# Designing a minibinder against ribosomal protein bL17

The binder covers a surface built mostly from β-strands on bL17, a protein of the bacterial large ribosomal subunit. Hydrophobic side chains share this surface with charged ones, most of them basic, and the site extends onto an adjoining loop. The 78-residue minibinder meets it mainly with three strands and a loop of its own.

Target sequence: MYHYKLGRRKDHREAMLRNLVTSLLKEGKIITTEARGKSAKAVAEKLITLAKNDTLHNRRQALAYLYEENVVRKLFKEIGPKYADRPGGYTRIVKIGPRRGDGAMMVLVELL

Starting binder sequence: EELLTKEEVKELIATEEFKKALKEAIEKLKNGEDPDVAVIPIKFDDREVYAIIEPDGDGIVIRFFQNGQLLYEETLDQ

Modelled complex:
């Protein structure tokens, strides 16, 4: 009898990314590795573009991703409108320096 | 942007604000928070400096960066 188990490494990476994006929108900045930072920036900017149109459909999509409802509320009520006239580029990445272990570049990701 | 001198970094390290932030950063590092380093953002006369704190054997190493350049490094033993 053959059986199989689903891998969980992808689930851990996705959960960390969702946490990073939630924190970025909540606090306005995060500190992480460059690879994680680039991923978080990409997702956060998609969510900001989504939030320019405050519809039930768009709120449901954001609620399905972000861990905190108050962050979704902030996204649609404050963040989206702030960038209404900008087609993109809502965040920046600032290089900090390499950590010693694996030499991964640490970055600051920040809402503009 | 003008880089901080080693003397300026040492002045920053001596402040009570930095000492408090360092203690908190060390606690986060001991608690195994991800990433496995701690970072202290510091503003010094409108210049942004970052201290990266990492385990180093039984102690820690603190490295200060500005604009991606290493300014100063110090090791603390336990």
């Amino acid at each position: 009898m053959y059986h199989y188990k689903l891998g969980r490494r992808k689930d851990h990476r996705e959960a960390m990314l969702r946490n990073l994006v939630t924190s970025l929108l909540k606090e306005g900045k995060i500190i992480t590795t460059e690879a994680r930072g680039k991923s978080a920036k990409a997702v956060a900017e998609k969510l900001i573009t989504l939030a320019k149109n405050d519809t039930l459909h768009n709120r449901r999509q954001a609620l399905a991703y972000l861990y905190e409802e108050n962050v979704v509320r902030k996204l649609f009520k404050e963040i989206g409108p702030k960038y209404a006239d900008r087609p993109g580029g809502y965040t920046r990445i600032v290089k900090i320096g390499p950590r010693r272990g694996d030499g991964a570049m640490m970055v600051l990701v920040e809402l503009l | 942007e003008e880089l901080l001198t080693k003397e300026e970094v040492k002045e920053l390290i001596a402040t009570e604000e930095f000492k408090k932030a360092l203690k908190e950063a060390i606690e986060k590092l001991k608690n195994g928070e991800d990433p496995d380093v701690a970072v202290i953002p510091i503003k010094f006369d409108d210049r942004e400096v970052y201290a990266i704190i990492e385990p180093d054997g039984d102690g820690i190493v603190i490295r200060f960066f500005q604009n991606g350049q290493l300014l100063y490094e110090e090791t603390l033993d336990q």

None of these binders has been made or assayed, so all structures and binding effects are computed predictions.

## Trial 1: Glu54→Trp

Glu54→Trp is predicted to diminish binding sharply relative to the starting design. The glutamate, on binder strand 2, lies against target Arg99 and Arg100 and hydrogen-bonds to the backbone of the latter. Tryptophan is bulkier and uncharged, probably a poor match for this basic patch. The variant has no reliable modelled placement, so its new contacts are unknown, and it is dropped.

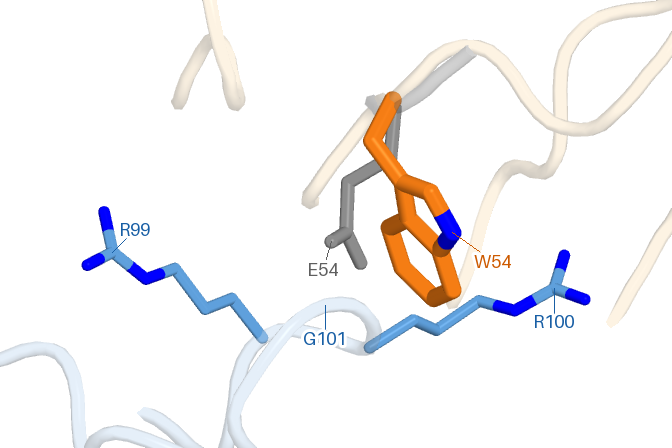
Glu54→Trp laid onto the earlier pose, with the old side chain in gray, the new one in orange, and target Arg99, Arg100 and Gly101 in blue. In every panel, a dashed line is a polar contact in that particular model; the text goes by what most predictions agree on, which may be fewer bonds.

## Trial 2: Glu48→Leu/Tyr50→Met/Val61→Leu

With Glu48→Leu/Tyr50→Met/Val61→Leu, predicted binding is much weaker. On binder strand 2, Glu48 grazes target Arg92 and Tyr50 rests on target Ile96, while Val61 on strand 3 meets target Arg100. All the replacements are hydrophobic, yet no dependable complex emerges. Losing the aromatic ring may matter, but the changes cannot be judged separately.

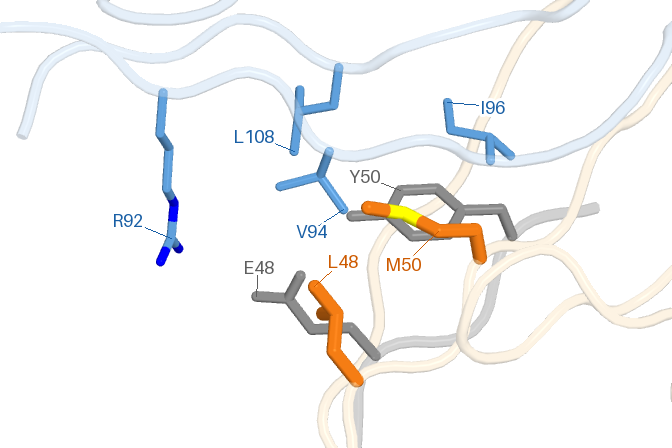
Tyr50→Met and Glu48→Leu beside target Arg92, Val94, Ile96 and Leu108.

## Trial 3: Pro35→Trp/Pro41→Ile/Asp56→Met

The combination Pro35→Trp/Pro41→Ile/Asp56→Met is predicted to diminish binding, and the binder shifts on the target. Its loop residue 35 leaves target Met106 for Leu6. On strand 1, Ile41 keeps the proline's contact with target Ile31, adds Lys29 and forms a backbone-to-backbone hydrogen bond with target His3. On strand 2, Met56 touches target Arg100 but cannot make the aspartate's salt bridge.

Elsewhere, binder Glu17 and Phe18 reach target Tyr2, and binder Glu24 reaches target Tyr4. Binder Val37 and Val61 lose target Met106 and Arg100, respectively. The new contacts apparently do not repay the losses at the original site, and the starting design stays.

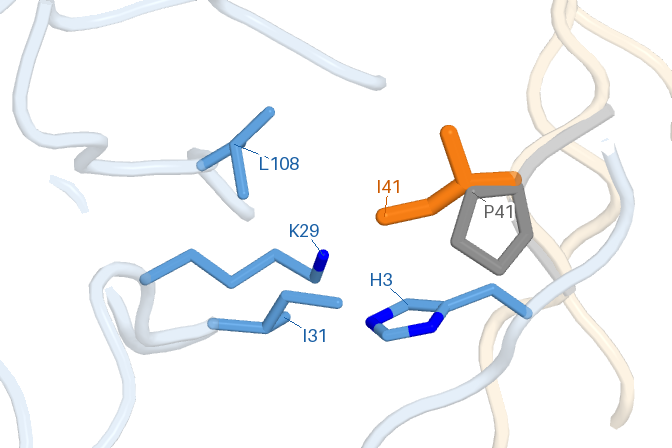
Pro41→Ile with the old binder laid onto the new pose, near target His3, Lys29, Ile31 and Leu108.

## Trial 4: Glu54→Ala/Asp56→Glu/Arg63→Trp

Predicted binding is far weaker after Glu54→Ala/Asp56→Glu/Arg63→Trp. Each original residue engages target Arg100: Glu54 hydrogen-bonds to its backbone, Asp56 pairs with its charge, and Arg63 lies alongside it. Binder Arg63, on strand 3, also hydrogen-bonds to the backbone of target Pro98. The variant cannot be placed with confidence, plausibly because so much of this polar network is disturbed at once.

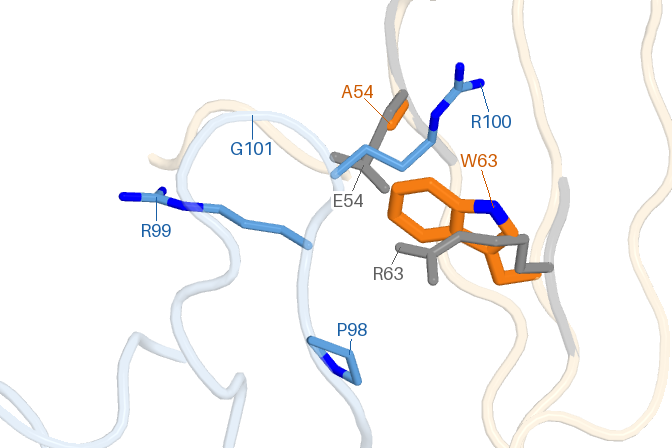
Arg63→Trp and Glu54→Ala laid onto the earlier pose, with target Pro98, Arg99, Arg100 and Gly101.

## Trial 5: Phe65→Ile

On its own, Phe65→Ile is predicted to diminish binding greatly. The phenylalanine on binder strand 3 covers target Ile96, Gly97 and Pro98. Glycine has no side chain, which lets a flat ring settle close to the backbone. Isoleucine is shorter and branched, so it probably cannot cover the same area, though the variant's position is too uncertain to confirm this.

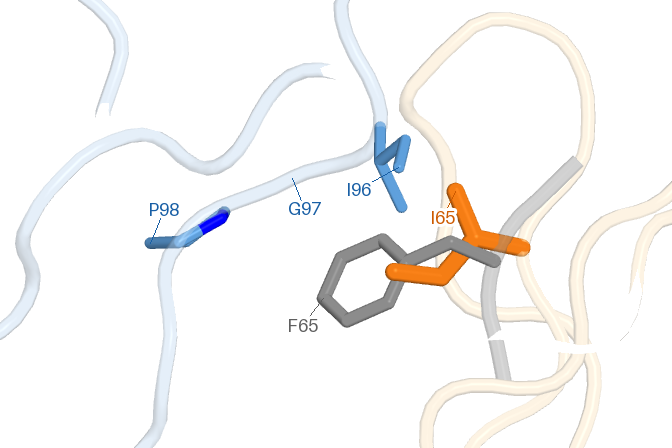
Phe65→Ile next to target Ile96, Gly97 and Pro98.

## Trial 6: Asp34→Leu/Glu54→Val

Asp34→Leu/Glu54→Val gives much weaker predicted binding. Binder Asp34, in a loop, forms a salt bridge with target Arg36, and binder Glu54 engages target Arg99 and Arg100. Hydrocarbon side chains can supply neither charge pairing nor hydrogen bonds, which may be why no convincing bound arrangement remains. Either change, or both, could be responsible.

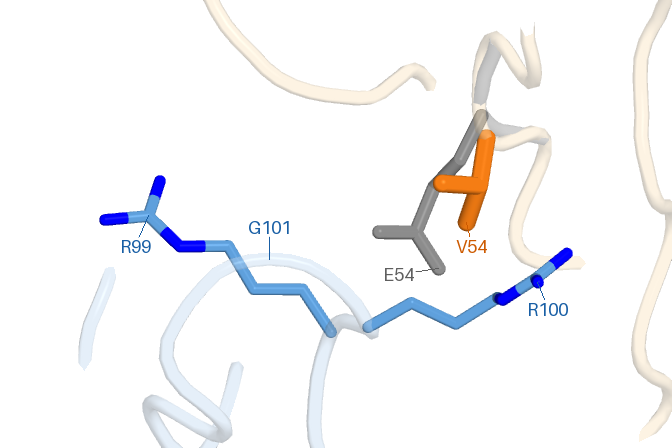
Glu54→Val laid onto the earlier pose, beside target Arg99, Arg100 and Gly101.

## Trial 7: Val61→Thr/Phe65→Ser

Together, Val61→Thr/Phe65→Ser are predicted to diminish binding severely. Both make binder strand 3 more polar. Threonine puts a hydroxyl where valine meets target Arg100, and serine removes the ring spanning target Ile96 to Pro98. Lost nonpolar contact is a reasonable explanation, although there is no trustworthy model of the new interface.

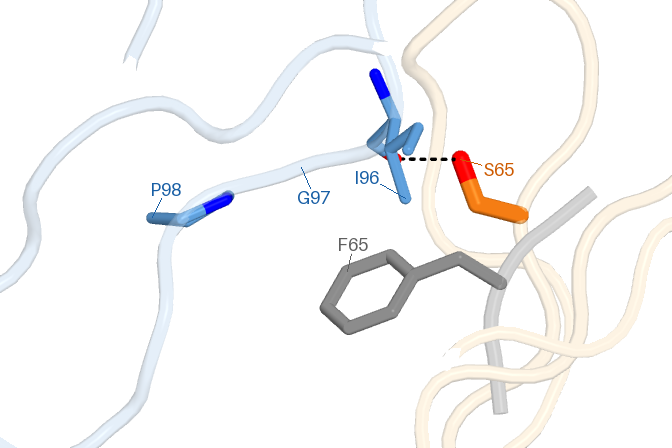
Phe65→Ser with target Ile96, Gly97 and Pro98.

## Trial 8: Phe65→Leu

Phe65→Leu leaves predicted binding far weaker. Leucine is often a conservative substitute for phenylalanine, but without the ring over target Ile96, Gly97 and Pro98, the binder has no well-defined placement. Taken with the isoleucine result, this suggests that hydrophobicity is insufficient here and that the ring's size or flatness counts.

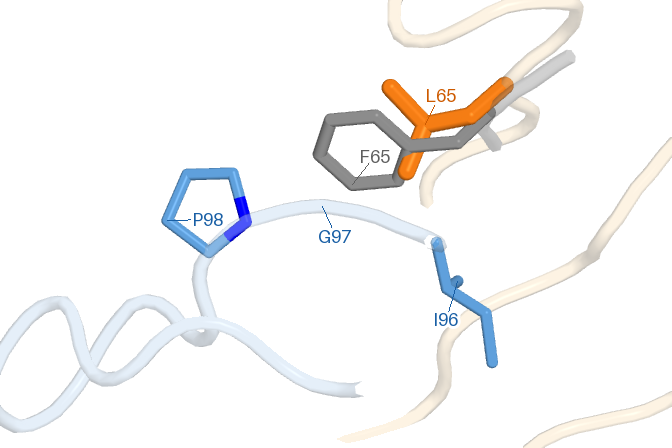
Phe65→Leu alongside target Ile96, Gly97 and Pro98.

## Trial 9: Tyr50→His/Glu54→Lys/Arg63→Gln

For Tyr50→His/Glu54→Lys/Arg63→Gln, the prediction is much weaker binding. Histidine offers target Ile96 a smaller, more polar ring, and lysine brings positive charge toward target Arg99 and Arg100. Glutamine may be too short to reach the backbone of target Pro98 as arginine does. Any of these could contribute, and the bound geometry is unresolved. The starting design remains the best design so far.

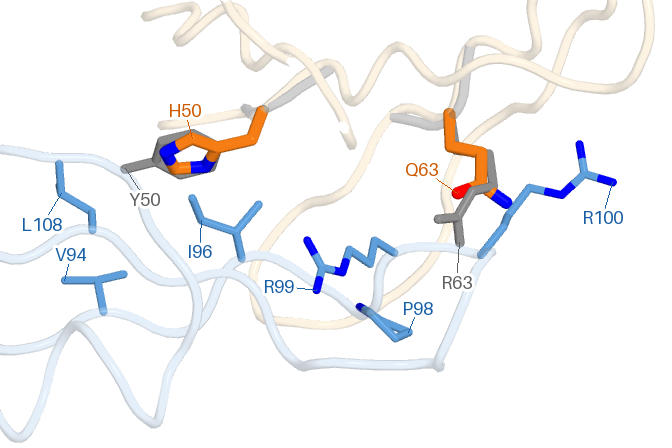
Tyr50→His and Arg63→Gln laid onto the earlier pose, with target Val94, Ile96, Pro98, Arg99, Arg100 and Leu108.

## Trial 10: Tyr50→Phe

Tyr50→Phe is predicted to boost binding. Where the tyrosine on binder strand 2 contacts target Ile96, phenylalanine also reaches target Val94 and Leu108. The only chemical difference is a hydroxyl, which is costly to bury without a hydrogen-bond partner. Removing it likely lets the ring sit more snugly on this hydrophobic patch. This variant becomes the best design so far.

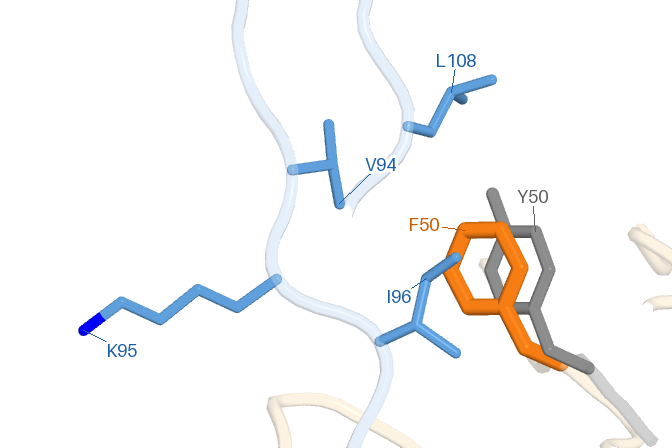
Tyr50→Phe near target Val94, Lys95, Ile96 and Leu108.

## Trial 11: Val39→Thr/Glu48→Lys/Asp56→Lys

Adding Val39→Thr/Glu48→Lys/Asp56→Lys to the Phe50 design makes predicted binding far weaker. Beforehand, Val39 on binder strand 1 touches target Ile31, and binder Asp56 pairs with target Arg100. Binder Glu48 forms a salt bridge with target Arg92 while sitting near the like-charged target Glu110. Threonine adds polarity at a nonpolar contact, and the lysines reverse the binder's side of each salt bridge. With no credible complex to inspect, their effects cannot be untangled.

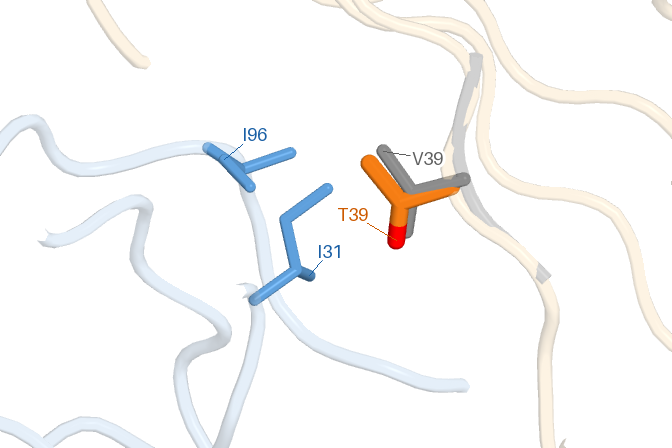
Val39→Thr laid onto the earlier pose, beside target Ile31 and Ile96.

## Trial 12: Glu54→Ala

The single change Glu54→Ala is predicted to diminish binding steeply. Alanine removes most of the side chain that lies along target Arg99 and Arg100, including the carboxylate that accepts the backbone hydrogen bond, and the binder's placement becomes uncertain. Such a small residue is unlikely to clash. Loss of the glutamate itself is therefore the simplest explanation, and it also fits the tryptophan, valine and lysine variants.

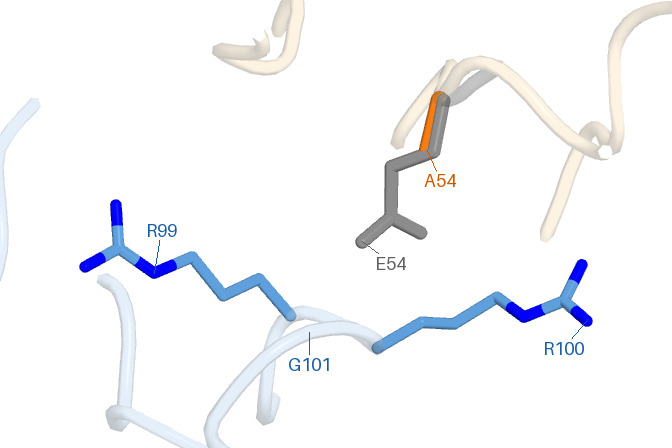
Glu54→Ala laid onto the earlier pose, with target Arg99, Arg100 and Gly101.

## Trial 13: Phe50→Leu/Val61→Lys

Predicted binding becomes much weaker with Phe50→Leu/Val61→Lys. Leucine takes the ring away from target Val94, Ile96 and Leu108, and lysine introduces a positive charge where valine meets target Arg100. Poorer packing and repulsion are both plausible, but the variant adopts no reliable orientation that would distinguish them.

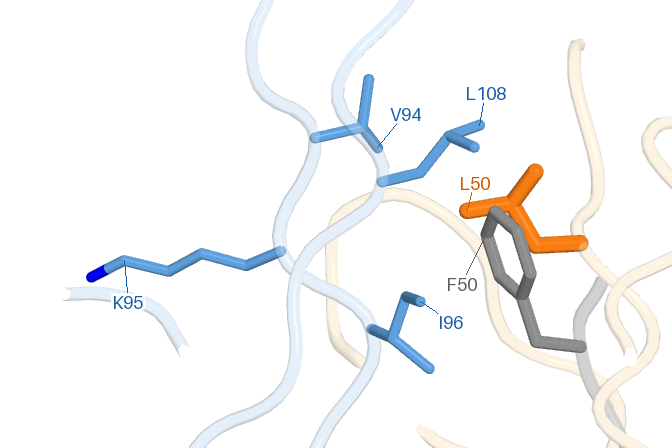
Phe50→Leu beside target Val94, Lys95, Ile96 and Leu108.

## Trial 14: Thr5→Ser/Ile52→Met

With Thr5→Ser/Ile52→Met, predicted binding is stronger. On binder strand 2, isoleucine touches target Ile96 and Gly97. The longer, more flexible methionine keeps these and extends to target Pro98, Arg99 and Met106, although binder Val37 loses its contact with target Arg99.

Binder position 5 sits in a loop and has no persistent target contact in either form. Methionine is thus the likelier contributor, though it is not tested alone. Both changes join Phe50 in the best design so far.

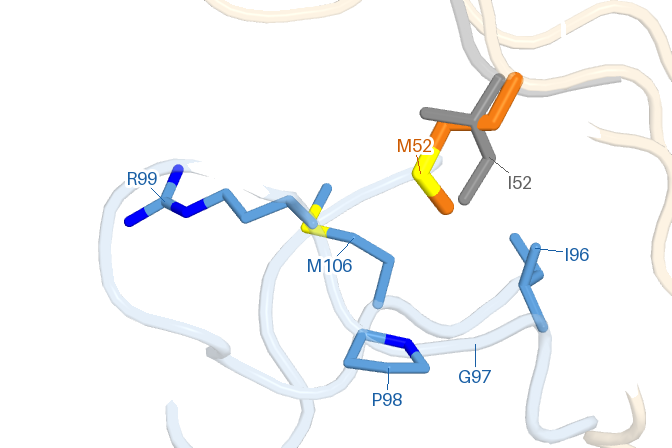
Ile52→Met among target Ile96, Gly97, Pro98, Arg99 and Met106.

## Trial 15: Phe50→Leu

Made alone, Phe50→Leu is predicted to diminish binding heavily. Leucine still touches target Ile96 but no longer reaches Val94 or Leu108. The effect spreads: binder Met52 loses target Gly97 and Pro98, binder Pro35 gains target Ile31, and binder Glu48 is no longer close to target Glu110. The phenylalanine ring appears both to cover its own patch and to help seat its neighbours, and it is retained.

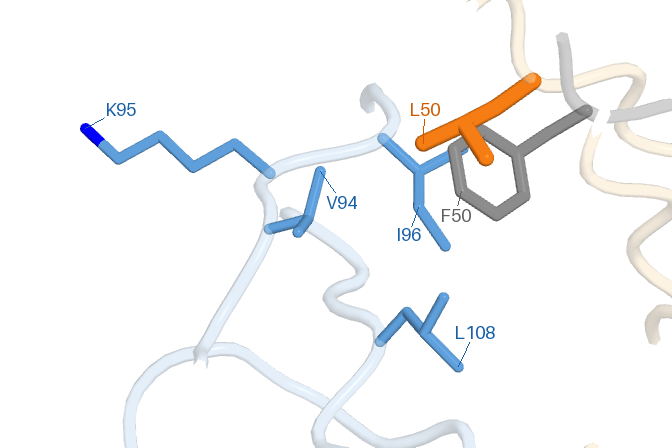
Phe50→Leu with target Val94, Lys95, Ile96 and Leu108.

## Trial 16: Ala21→Lys/Pro41→Ile/Glu48→Arg

Ala21→Lys/Pro41→Ile/Glu48→Arg is predicted to boost binding. Binder Pro41 at this stage only brushes target Lys29 and Ile31, whereas isoleucine rests against both and reaches target Leu108. At binder position 48, the charge relationships swap. Glutamate pairs with target Arg92 and sits near the like charge of target Glu110, while arginine pairs with Glu110 and sits near Arg92.

Position 21, in binder helix 2, has no lasting target contact before or after, and binder Met52 loses target Pro98. Fuller packing by Ile41 may help, but that change also appears in trial 3, where predicted binding is weaker, and nothing here isolates it. All three changes are carried forward.

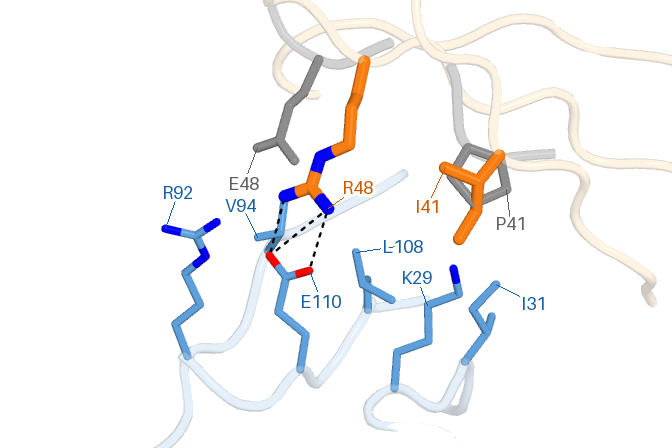
Glu48→Arg and Pro41→Ile near target Lys29, Ile31, Arg92, Val94, Leu108 and Glu110.

## Trial 17: Asp34→Val/Arg48→His/Met52→His

After Asp34→Val/Arg48→His/Met52→His, predicted binding is far weaker. Binder Asp34 only skims target Arg99, so the histidines are the more likely causes. Short and mostly neutral, histidine is a doubtful replacement for the arginine paired with target Glu110. Its polar ring may also fail to follow methionine across target Ile96, Gly97, Arg99 and Met106. The modelled complex is too uncertain to check either idea.

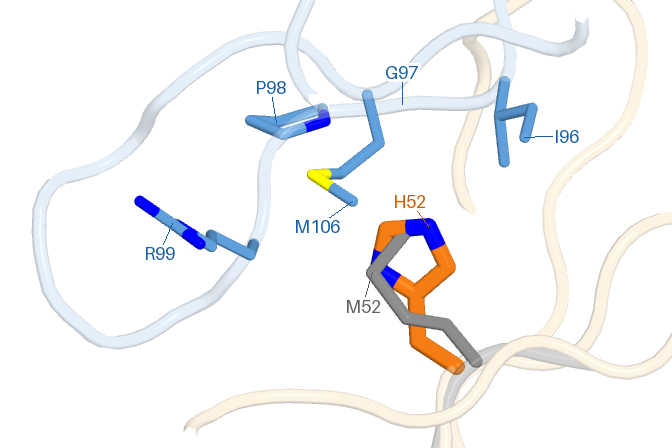
Met52→His with target Ile96, Gly97, Pro98, Arg99 and Met106.

## Trial 18: Ala14→Lys/Lys19→Gln/Asp34→Ala

Ala14→Lys/Lys19→Gln/Asp34→Ala leaves predicted binding essentially unchanged. Binder positions 14 and 19, in helices 1 and 2, make no consistent target contact with either side chain. Alanine at binder position 34 gives up only a glancing touch on target Arg99. These positions seem peripheral in this design, and the changes are not kept.

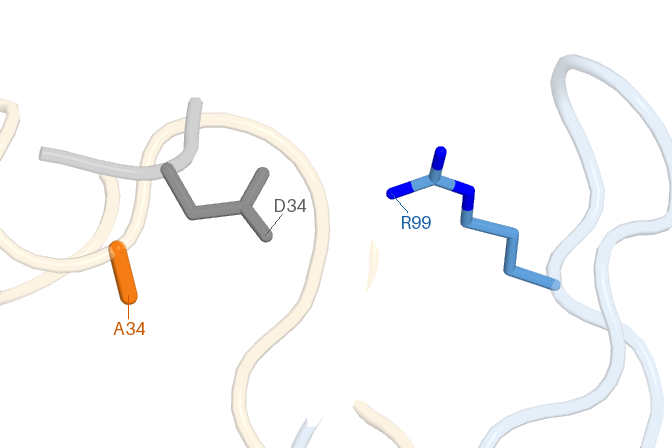
Asp34→Ala near target Arg99.

## Trial 19: Phe50→Lys/Val61→Met

The pair Phe50→Lys/Val61→Met is predicted to diminish binding greatly. Lysine keeps contact with target Ile96 but loses Val94 and Leu108, while methionine touches target Arg100 as valine does. Binder Ile41 also loses target Lys29 and Ile31, and binder Phe65 loses target Pro98.

In exchange, binder Asp34 gains a salt bridge with target Arg36, and binder Pro35 and Val39 pick up target Met106 and Ile96, respectively. Replacing a ring with a charged chain on the hydrophobic patch is the probable problem, though a cost from Met61 cannot be excluded. Neither change is kept.

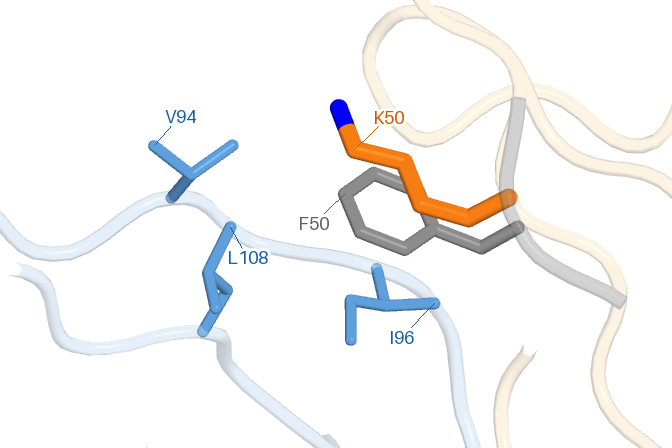
Phe50→Lys beside target Val94, Ile96 and Leu108.

## The final design

The overall best is the design from trial 16, whose predicted binding is far stronger than that of the starting binder. It carries Thr5→Ser/Ala21→Lys/Pro41→Ile/Glu48→Arg/Tyr50→Phe/Ile52→Met, and its interface is modelled with confidence.

Final binder sequence: EELLSKEEVKELIATEEFKKKLKEAIEKLKNGEDPDVAVIIIKFDDRRVFAMIEPDGDGIVIRFFQNGQLLYEETLDQ

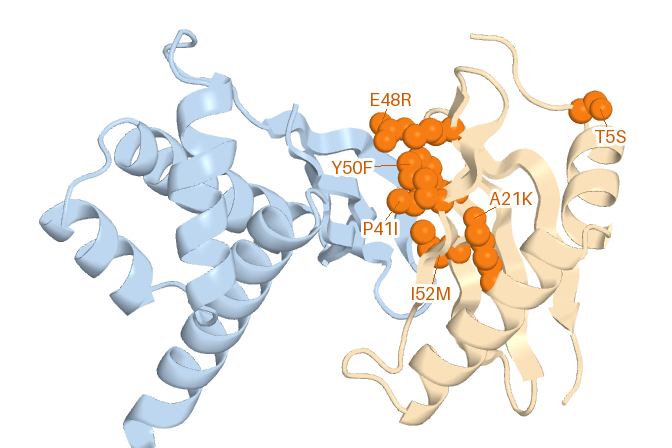
The whole final complex, with the target in pale blue, the binder in pale orange, and side chains that differ from the start as orange spheres.

## What this target wants from a binder

The predictions favor broad nonpolar coverage around target Ile96. That means phenylalanine at binder position 50, reaching target Val94 and Leu108, and another at 65, over target Gly97 and Pro98. Flexible Met52 and branched Ile41 extend the binder's coverage, though each is supported only in combination with other changes. Binder Val37 and Val39 add contacts with target Met106 and Ile31.

Around target Arg99 and Arg100, the predictions favor keeping the binder's Glu54, Asp56, Val61 and Arg63, with the clearest evidence for the glutamate and its hydrogen bond to the target backbone. Arginine at binder position 48 can pair with target Glu110, but its separate value is unknown.

The changes to avoid, by these predictions, are aliphatic or polar replacements for either phenylalanine, loss of binder Glu54, and probably any new positive charge facing target Arg100.